Our target is a bacterial ester cyclase, with this sequence: MTDGTLQATGVNEQDLATLNTFYKAFAGHPDLLDDCVTADWQDIPLAPDQEPGREGAKPLISGFSAVFADLKIEIIEMIGMPGKIAVRGVMTGRHIGELFGVAPTGKSFSLPIHEFHTIENGRLTQTWHMEDWLGWFAQMGAWPLSK

We start from this 85-residue minibinder: MKEYTEEELREYKESGMFSLNDALRFAEKLKKVEDEKIIEIIMFFILNKKATAKEAAKELGVDESEAEKAEEKYLEILKEVLEEN

This is the structural model for those sequences.
Amino acid sequence: MTDGTLQATGVNEQDLATLNTFYKAFAGHPDLLDDCVTADWQDIPLAPDQEPGREGAKPLISGFSAVFADLKIEIIEMIGMPGKIAVRGVMTGRHIGELFGVAPTGKSFSLPIHEFHTIENGRLTQTWHMEDWLGWFAQMGAWPLSK
Amino acid sequence: MKEYTEEELREYKESGMFSLNDALRFAEKLKKVEDEKIIEIIMFFILNKKATAKEAAKELGVDESEAEKAEEKYLEILKEVLEEN
């Protein structure tokens, strides 16, 4: 019996390993994307200035790692079927660098993440994602300022 | 491009997640609001997505009419952001 076991209903062992690697990659290990997504993987939608594909996401991951101390992504729930996996997760960290015009606040944050992935042969091909970024700005008590 | 009804906007407000691009556009529109009290009440709604204007007014110690104005402004900005995509 194990407490804390991720609930991964309908997700086979290979796909679970892929998703675990993917969220480790986004928690500050960009080269792990080479092991879990296809080269032309679609990150939908793209962040501002993000180039498409696997290689386009690596600078984004590195950028977040530079401004968020103690960055972690926890999978809360995973439900899937062959080729399709839904994840409810949370990103946590501490805001220590300038991001989107917001000077470092030093505050810890919790960023809910809802994602839907397509997967083929153990590699992600698409990720549709939404996060509570408005909640993030409100948690920081700050908003992007021009100048 | 979808037009959003007030009811759909309220449902989105209660459950909504934004892409980073949409959140940044929301923030840009929000900072143009001149009344800082309205901004503070909107921030409360962002952190308390299921709160009513009456609950916000009680929690923040503001007039219910001011909280209603803030909610209207919030929904207006939300509509603008969602319809621009």

All the structures and binding effects here are computed predictions, which only experiments could confirm.

Let's begin by swapping the binder's Leu20 to Ser. This leucine, in the second helix, rests against the target's Pro48, Phe100 and Trp133. The swap is expected to reduce affinity, and the binder can no longer be placed on the target with confidence. A small, polar serine probably cannot cover those three rings as leucine does. The starting sequence remains our working design, the best so far and the one we edit and compare against.

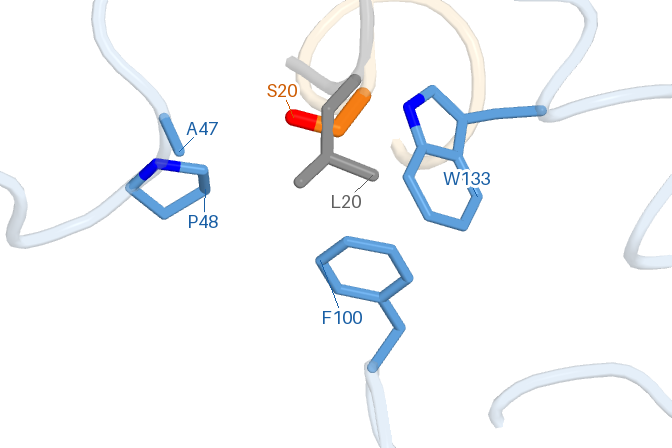
Binder Leu20 to Ser beside target Pro48, Phe100 and Trp133, with the old side chain in gray, the new one in orange and target residues in blue. The close-ups each come from a single predicted structure, whose polar contacts are dashed; a bond that most other predictions lack is treated as absent in the text.

Farther along that helix, we swap Lys31 to Met. The lysine only grazes the target's Leu145 and Ser146. Predicted affinity stays about the same. Methionine does settle against the target's Trp143 and Leu145, and the binder's Leu47 picks up target Gln139, but these added contacts bring no clear benefit. We keep the lysine.

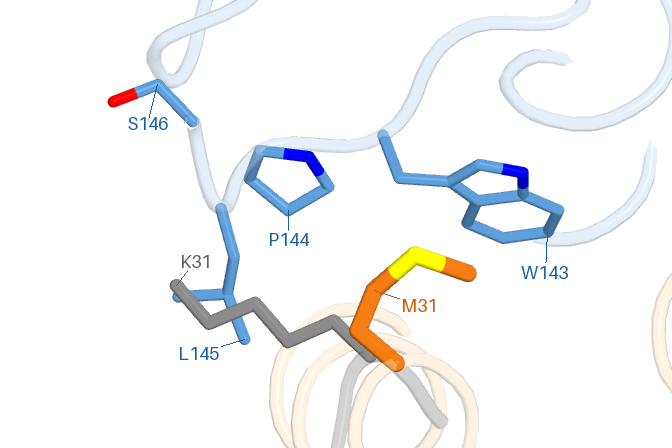
Binder Lys31 to Met, with target Trp143, Pro144, Leu145 and Ser146.

Now take Ser19 to Met, in the binder loop leading into the second helix. The serine lies against the target's Pro45. This design is a poorer predicted binder, with no reliable bound arrangement to inspect. Perhaps the longer side chain lacks room, or perhaps the loop's shape depends on serine.

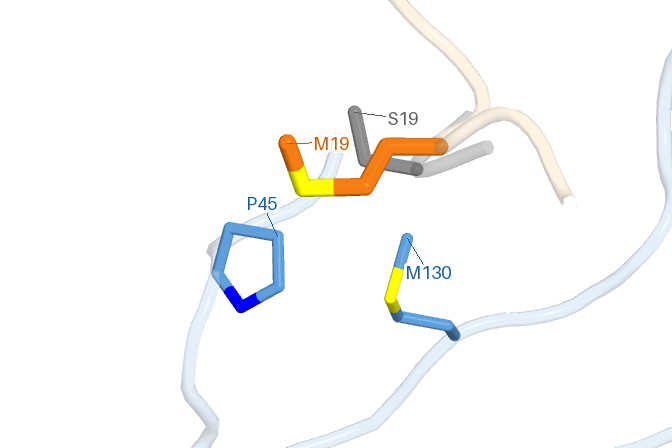
Binder Ser19 to Met, near target Pro45 and Met130.

In the loop after the binder's third helix, we swap Lys49 to Arg. The lysine forms a salt bridge with the target's Asp132. Affinity is expected to be essentially unchanged. Arginine makes the same bridge, which suggests that either positive side chain can serve this aspartate. The working design keeps its lysine.

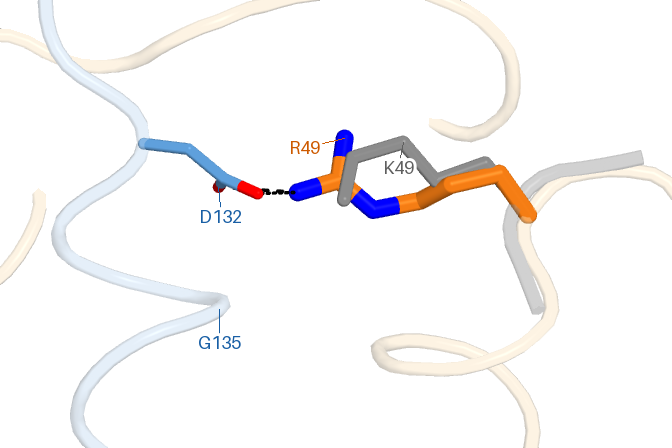
Binder Lys49 to Arg, near target Asp132 and Gly135.

What about Phe26 to Asp, in the binder's second helix? The phenylalanine ring leans on the target's Leu134. We get a much poorer predicted binder, whose position on the target is uncertain. The likely trouble is that aspartate removes a hydrophobic contact and puts a charge where it would be costly to bury.

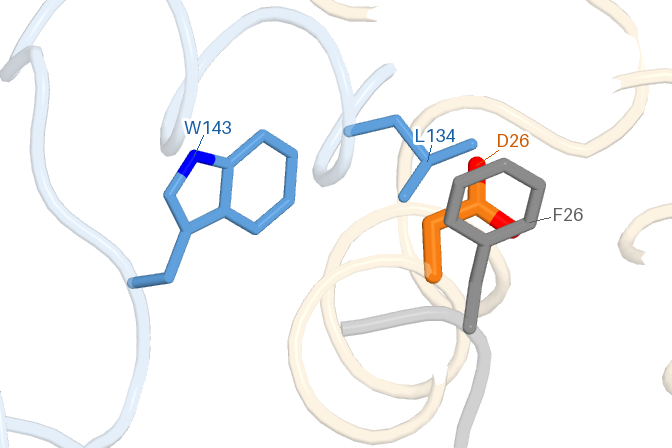
Binder Phe26 to Asp, laid onto the earlier design's pose, with target Leu134 and Trp143.

Back in the loop before that helix, we swap Phe18 to Leu. This residue also touches the target's Leu134, and its backbone hydrogen-bonds to the backbone of target Glu131. The swap is expected to enhance affinity greatly. Leucine keeps both interactions, while the binder's Leu30 and Ile46 actually lose touch with target Trp143, so the contacts alone don't explain the gain. Possibly a smaller hydrophobic side chain fits more comfortably where the backbones meet. We carry Leu18 forward in the working design.

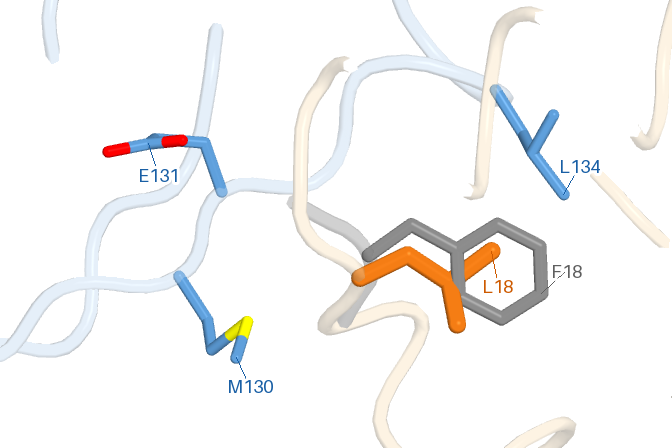
Binder Phe18 to Leu, with target Met130, Glu131 and Leu134.

At the same position, we now swap Leu18 to Tyr, starting from that backbone bond to target Glu131 and that contact with target Leu134. The result is a far poorer predicted binder. Both interactions survive, and the binder's Leu30 and Ile46 regain target Trp143, although its Met17 loses target Asp132. With phenylalanine and tyrosine both well behind leucine, we can infer that an aromatic ring suits this spot less well.

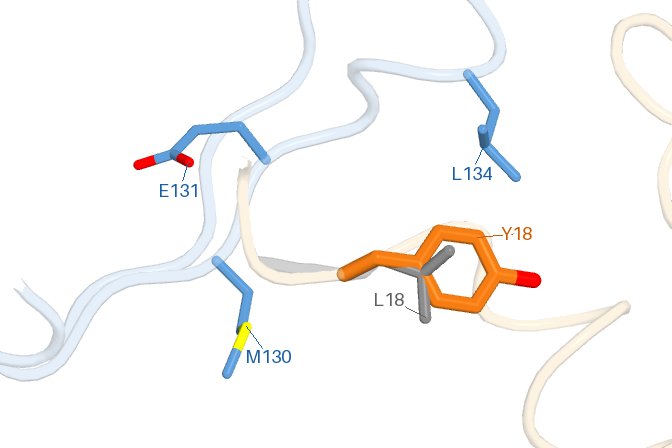
Binder Leu18 to Tyr, with target Met130, Glu131 and Leu134.

Over in the binder's fourth helix, we swap Ala53 to Pro. The alanine has no consistent contact with the target. As a predicted binder, this design is neither better nor poorer. Proline stays off the target too, though the binder's Leu30 now meets target Trp143 and its Ile39 meets target Leu145. Proline often disrupts helices, yet it seems tolerated here. We stay with alanine.

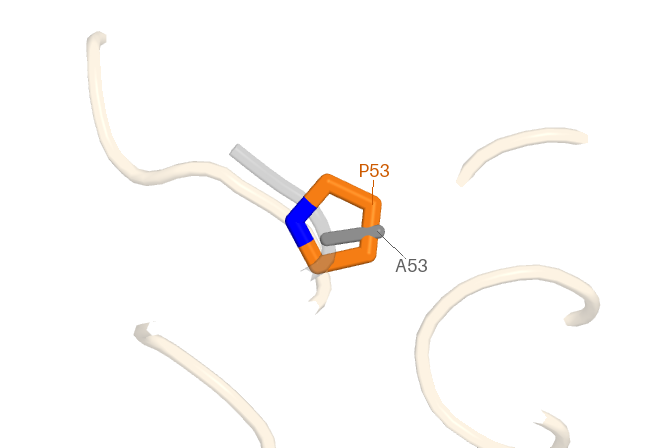
Binder Ala53 to Pro, with no target residue close enough to draw.

Our next swap is Leu24 to Arg, in the binder's second helix. In the working design, this leucine sits among the target's Phe100, Phe137 and Trp143. We expect this to reduce affinity sharply. Arginine retains only Phe137, and the backbone bond between binder Leu18 and target Glu131 disappears. A long, charged side chain probably fits this aromatic patch badly enough to disturb the nearby binder loop.

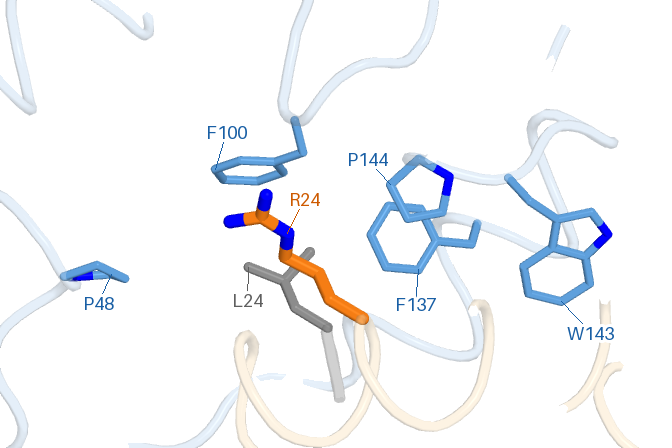
Binder Leu24 to Arg, among target Pro48, Phe100, Phe137 and Trp143.

Consider Met17 to Gly, in that loop. The methionine reaches across the target's Pro112, His114, Met130, Glu131 and Asp132, a surface made mostly of strands. This is a much poorer predicted binder. Glycine just brushes Met130, and the neighboring binder Leu18 loses its backbone bond to the target. New contacts form elsewhere, with target Gly141 and Trp143, but do not compensate. Removing the side chain likely takes away an anchor while making the loop more flexible.

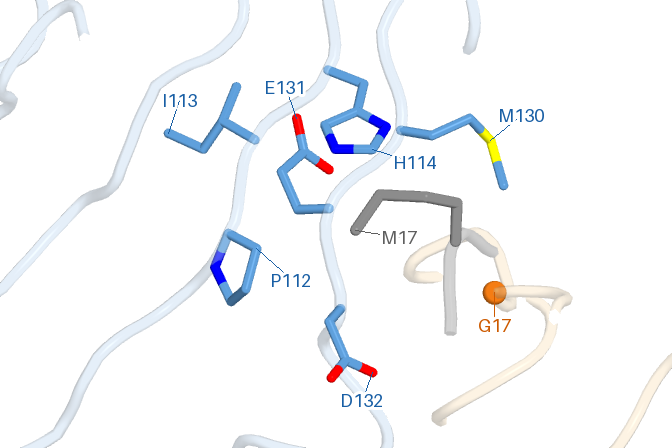
Binder Met17 to Gly, facing target Pro112, His114, Met130, Glu131 and Asp132.

We return to the binder's second helix with Leu20 to Phe. Recall that the leucine touches target Pro48, Phe100 and Trp133. The swap is expected to reduce affinity substantially. Phenylalanine reaches the same partners, but binder Leu18 loses both target Glu131 and Leu134, and binder Asn21 comes away from target Pro48. Together with the serine result, this suggests a site that needs a hydrophobic group of limited size, since extra bulk may displace its neighbors.

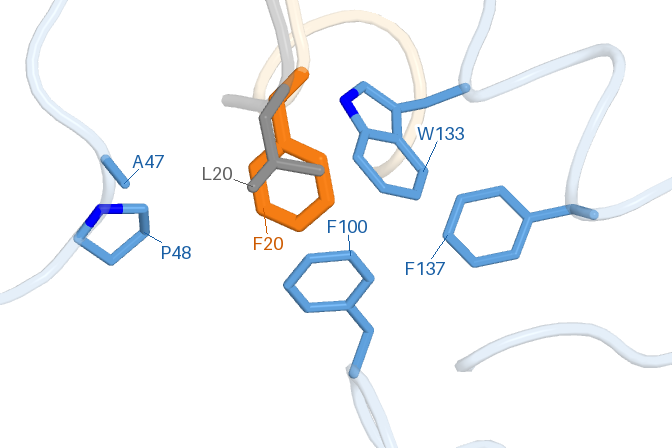
Binder Leu20 to Phe, beside target Pro48, Phe100, Trp133 and Phe137.

One helical turn along, we swap Leu24 to Met, again at the patch formed by target Phe100, Phe137 and Trp143. This design comes out a far poorer predicted binder. Methionine holds only Phe137, and binder Leu18 loses its backbone bond and its contact with target Leu134, even as binder Leu30 gains target Trp143. Being hydrophobic is apparently not enough at position 24, where leucine's particular shape may matter too.

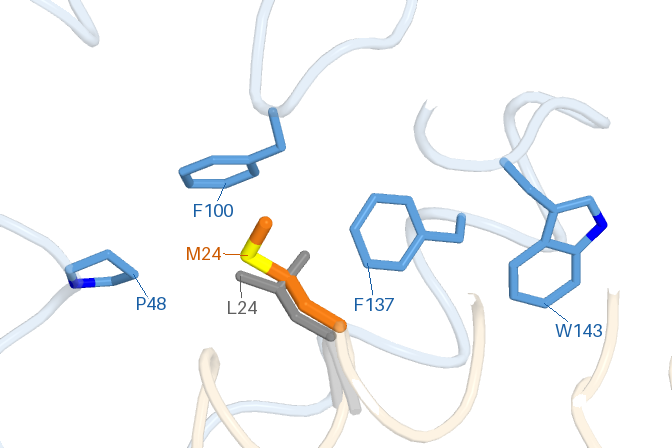
Binder Leu24 to Met, among target Pro48, Phe100, Phe137 and Trp143.

Now we swap the binder's Lys31 to Glu. In the working design, the lysine makes only glancing contact with target Trp143 and Pro144. Reversing the charge is expected to reduce affinity. Glutamate lies against target Leu145, and the binder's Leu30 and Ile46 regain target Trp143, so the contacts offer no clear explanation. Since methionine was tolerated here in the starting design, the cost may come from adding a negative charge more than from losing a positive one.

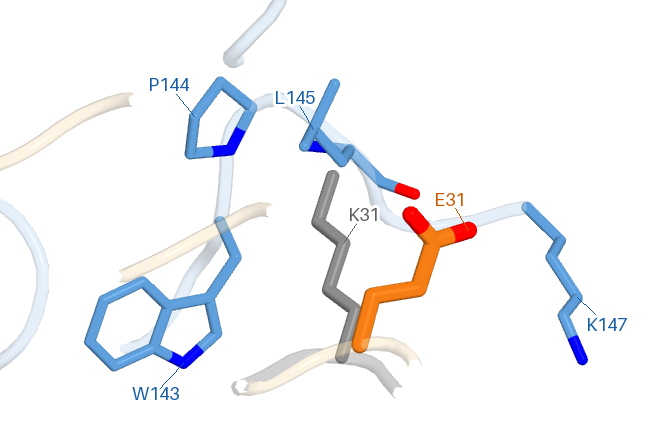
Binder Lys31 to Glu, near target Trp143, Pro144, Leu145 and Lys147.

Next is the binder's Leu18 to Lys, where leucine touches target Leu134 and pairs its backbone with target Glu131. The design is a much poorer predicted binder, and no dependable placement on the target emerges. Lysine has the same backbone atoms to offer, but its charged tip is probably unwelcome beside Leu134.

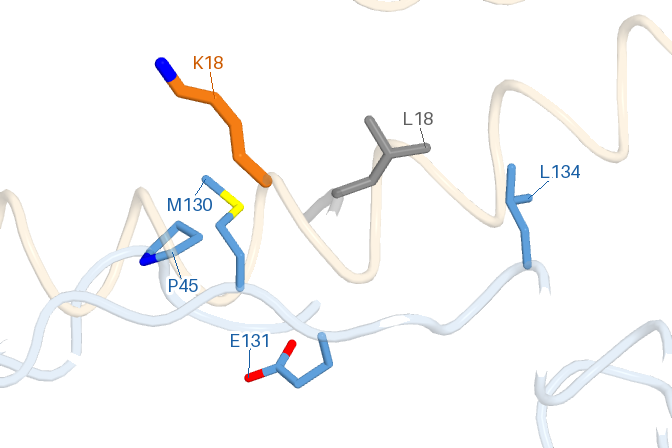
Binder Leu18 to Lys, laid onto the earlier design's pose, with target Pro45, Met130, Glu131 and Leu134.

One residue earlier in the binder's loop, we swap Met17 to Asn. The methionine, as we saw, spans target Pro112, His114, Met130, Glu131 and Asp132. Here we expect a steep drop in affinity. Asparagine only skims His114 and Met130, and binder Leu18 loses its backbone bond to target Glu131. Glycine cost that same bond, so the shared problem is probably the loss of a long, nonpolar side chain that holds the loop against the target's strands.

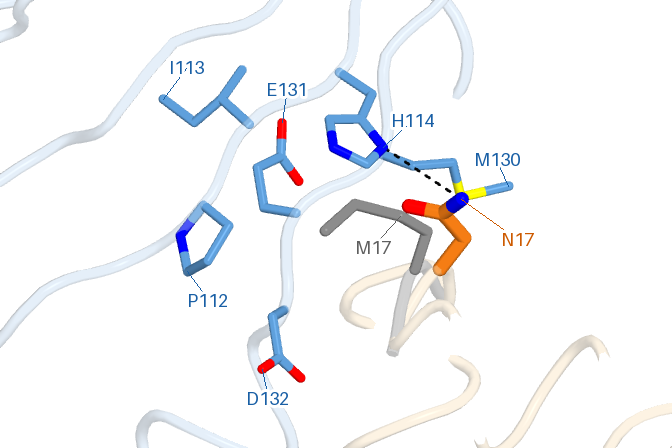
Binder Met17 to Asn, facing target Pro112, His114, Met130, Glu131 and Asp132.

Suppose we swap the binder's Leu24 to Ile. The leucine contacts target Phe100, Phe137 and Trp143, and isoleucine has the same atoms, branched closer to the backbone. This is expected to reduce affinity by a wide margin. Isoleucine keeps both phenylalanines but misses Trp143, which binder Leu30 picks up, and the backbone bond from binder Leu18 to target Glu131 is lost. Arginine, methionine and isoleucine all cost that bond, so leucine's shape plausibly seats the helix in a way that lets the loop reach its partner.

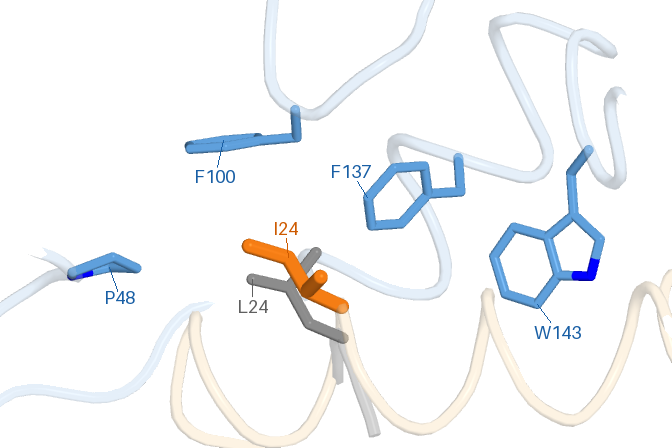
Binder Leu24 to Ile, among target Pro48, Phe100, Phe137 and Trp143.

In the binder's third helix, we swap Met43 to Val. The methionine lies against the target's Ala138, Trp143 and Pro144. This design is a far better predicted binder. Valine touches target Trp143 and Leu145, and the binder's Leu30 and Ile46 both return to Trp143. A compact side chain may let the two helices close more snugly around that tryptophan, though those two contacts also returned in poorer designs and cannot explain the gain alone. Val43 joins the working design.

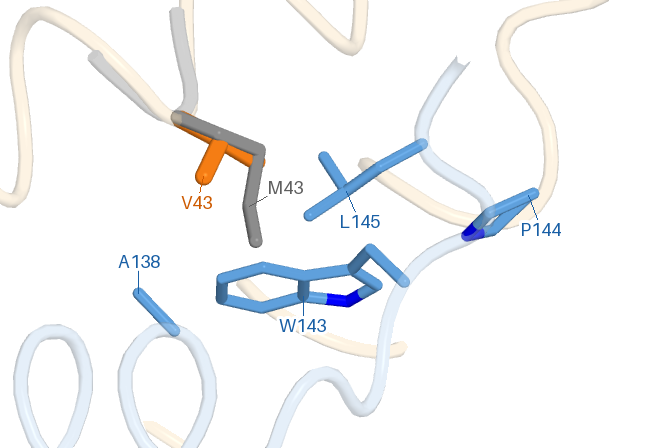
Binder Met43 to Val, with target Ala138, Trp143, Pro144 and Leu145.

Our best design therefore carries two swaps, Phe18 to Leu and Met43 to Val. It is a far better predicted binder than the one we started with, and its interface is modelled with confidence.

Here is its sequence: MKEYTEEELREYKESGMLSLNDALRFAEKLKKVEDEKIIEIIVFFILNKKATAKEAAKELGVDESEAEKAEEKYLEILKEVLEEN

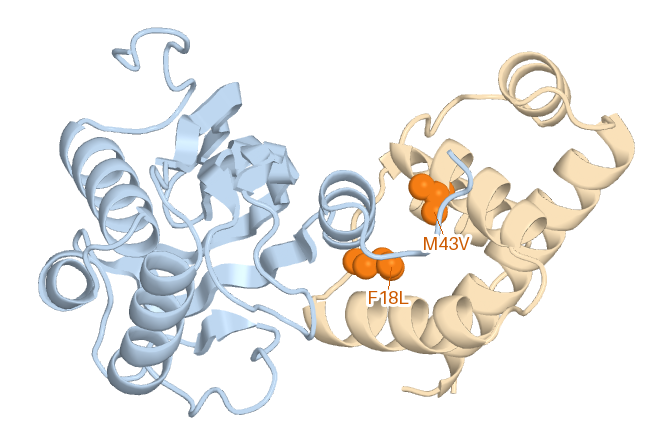
The whole final complex, with the target in pale blue, the binder in pale orange and the changed side chains, Leu18 and Val43, as orange spheres.

So what does this target want from a binder? The predictions favor a largely hydrophobic surface with closely fitted side chains. In the binder's loop, they favor a long methionine at 17 lying across the target's strands, and leucine at 18, touching target Leu134 while its backbone bonds to target Glu131. In the second helix, they favor leucines at 20 and 24 against target Phe100 and its aromatic neighbors, and phenylalanine at 26 against target Leu134. Around target Trp143, they favor a compact valine at 43, alongside the binder's Leu30 and Ile46. Either lysine or arginine serves at 49 to meet target Asp132, and binder Asn21, which we never swapped, keeps a hydrogen bond to the backbone of target Leu46.

The predictions argue against small or polar side chains at binder positions 17 and 20, aromatic rings at 18 and 20, and charges at 18, 24 and 26. They also disfavor methionine at 19, glutamate at 31, and even close relatives of leucine at 24. Throughout, they seem to reward how well a side chain fits more than how many contacts it adds.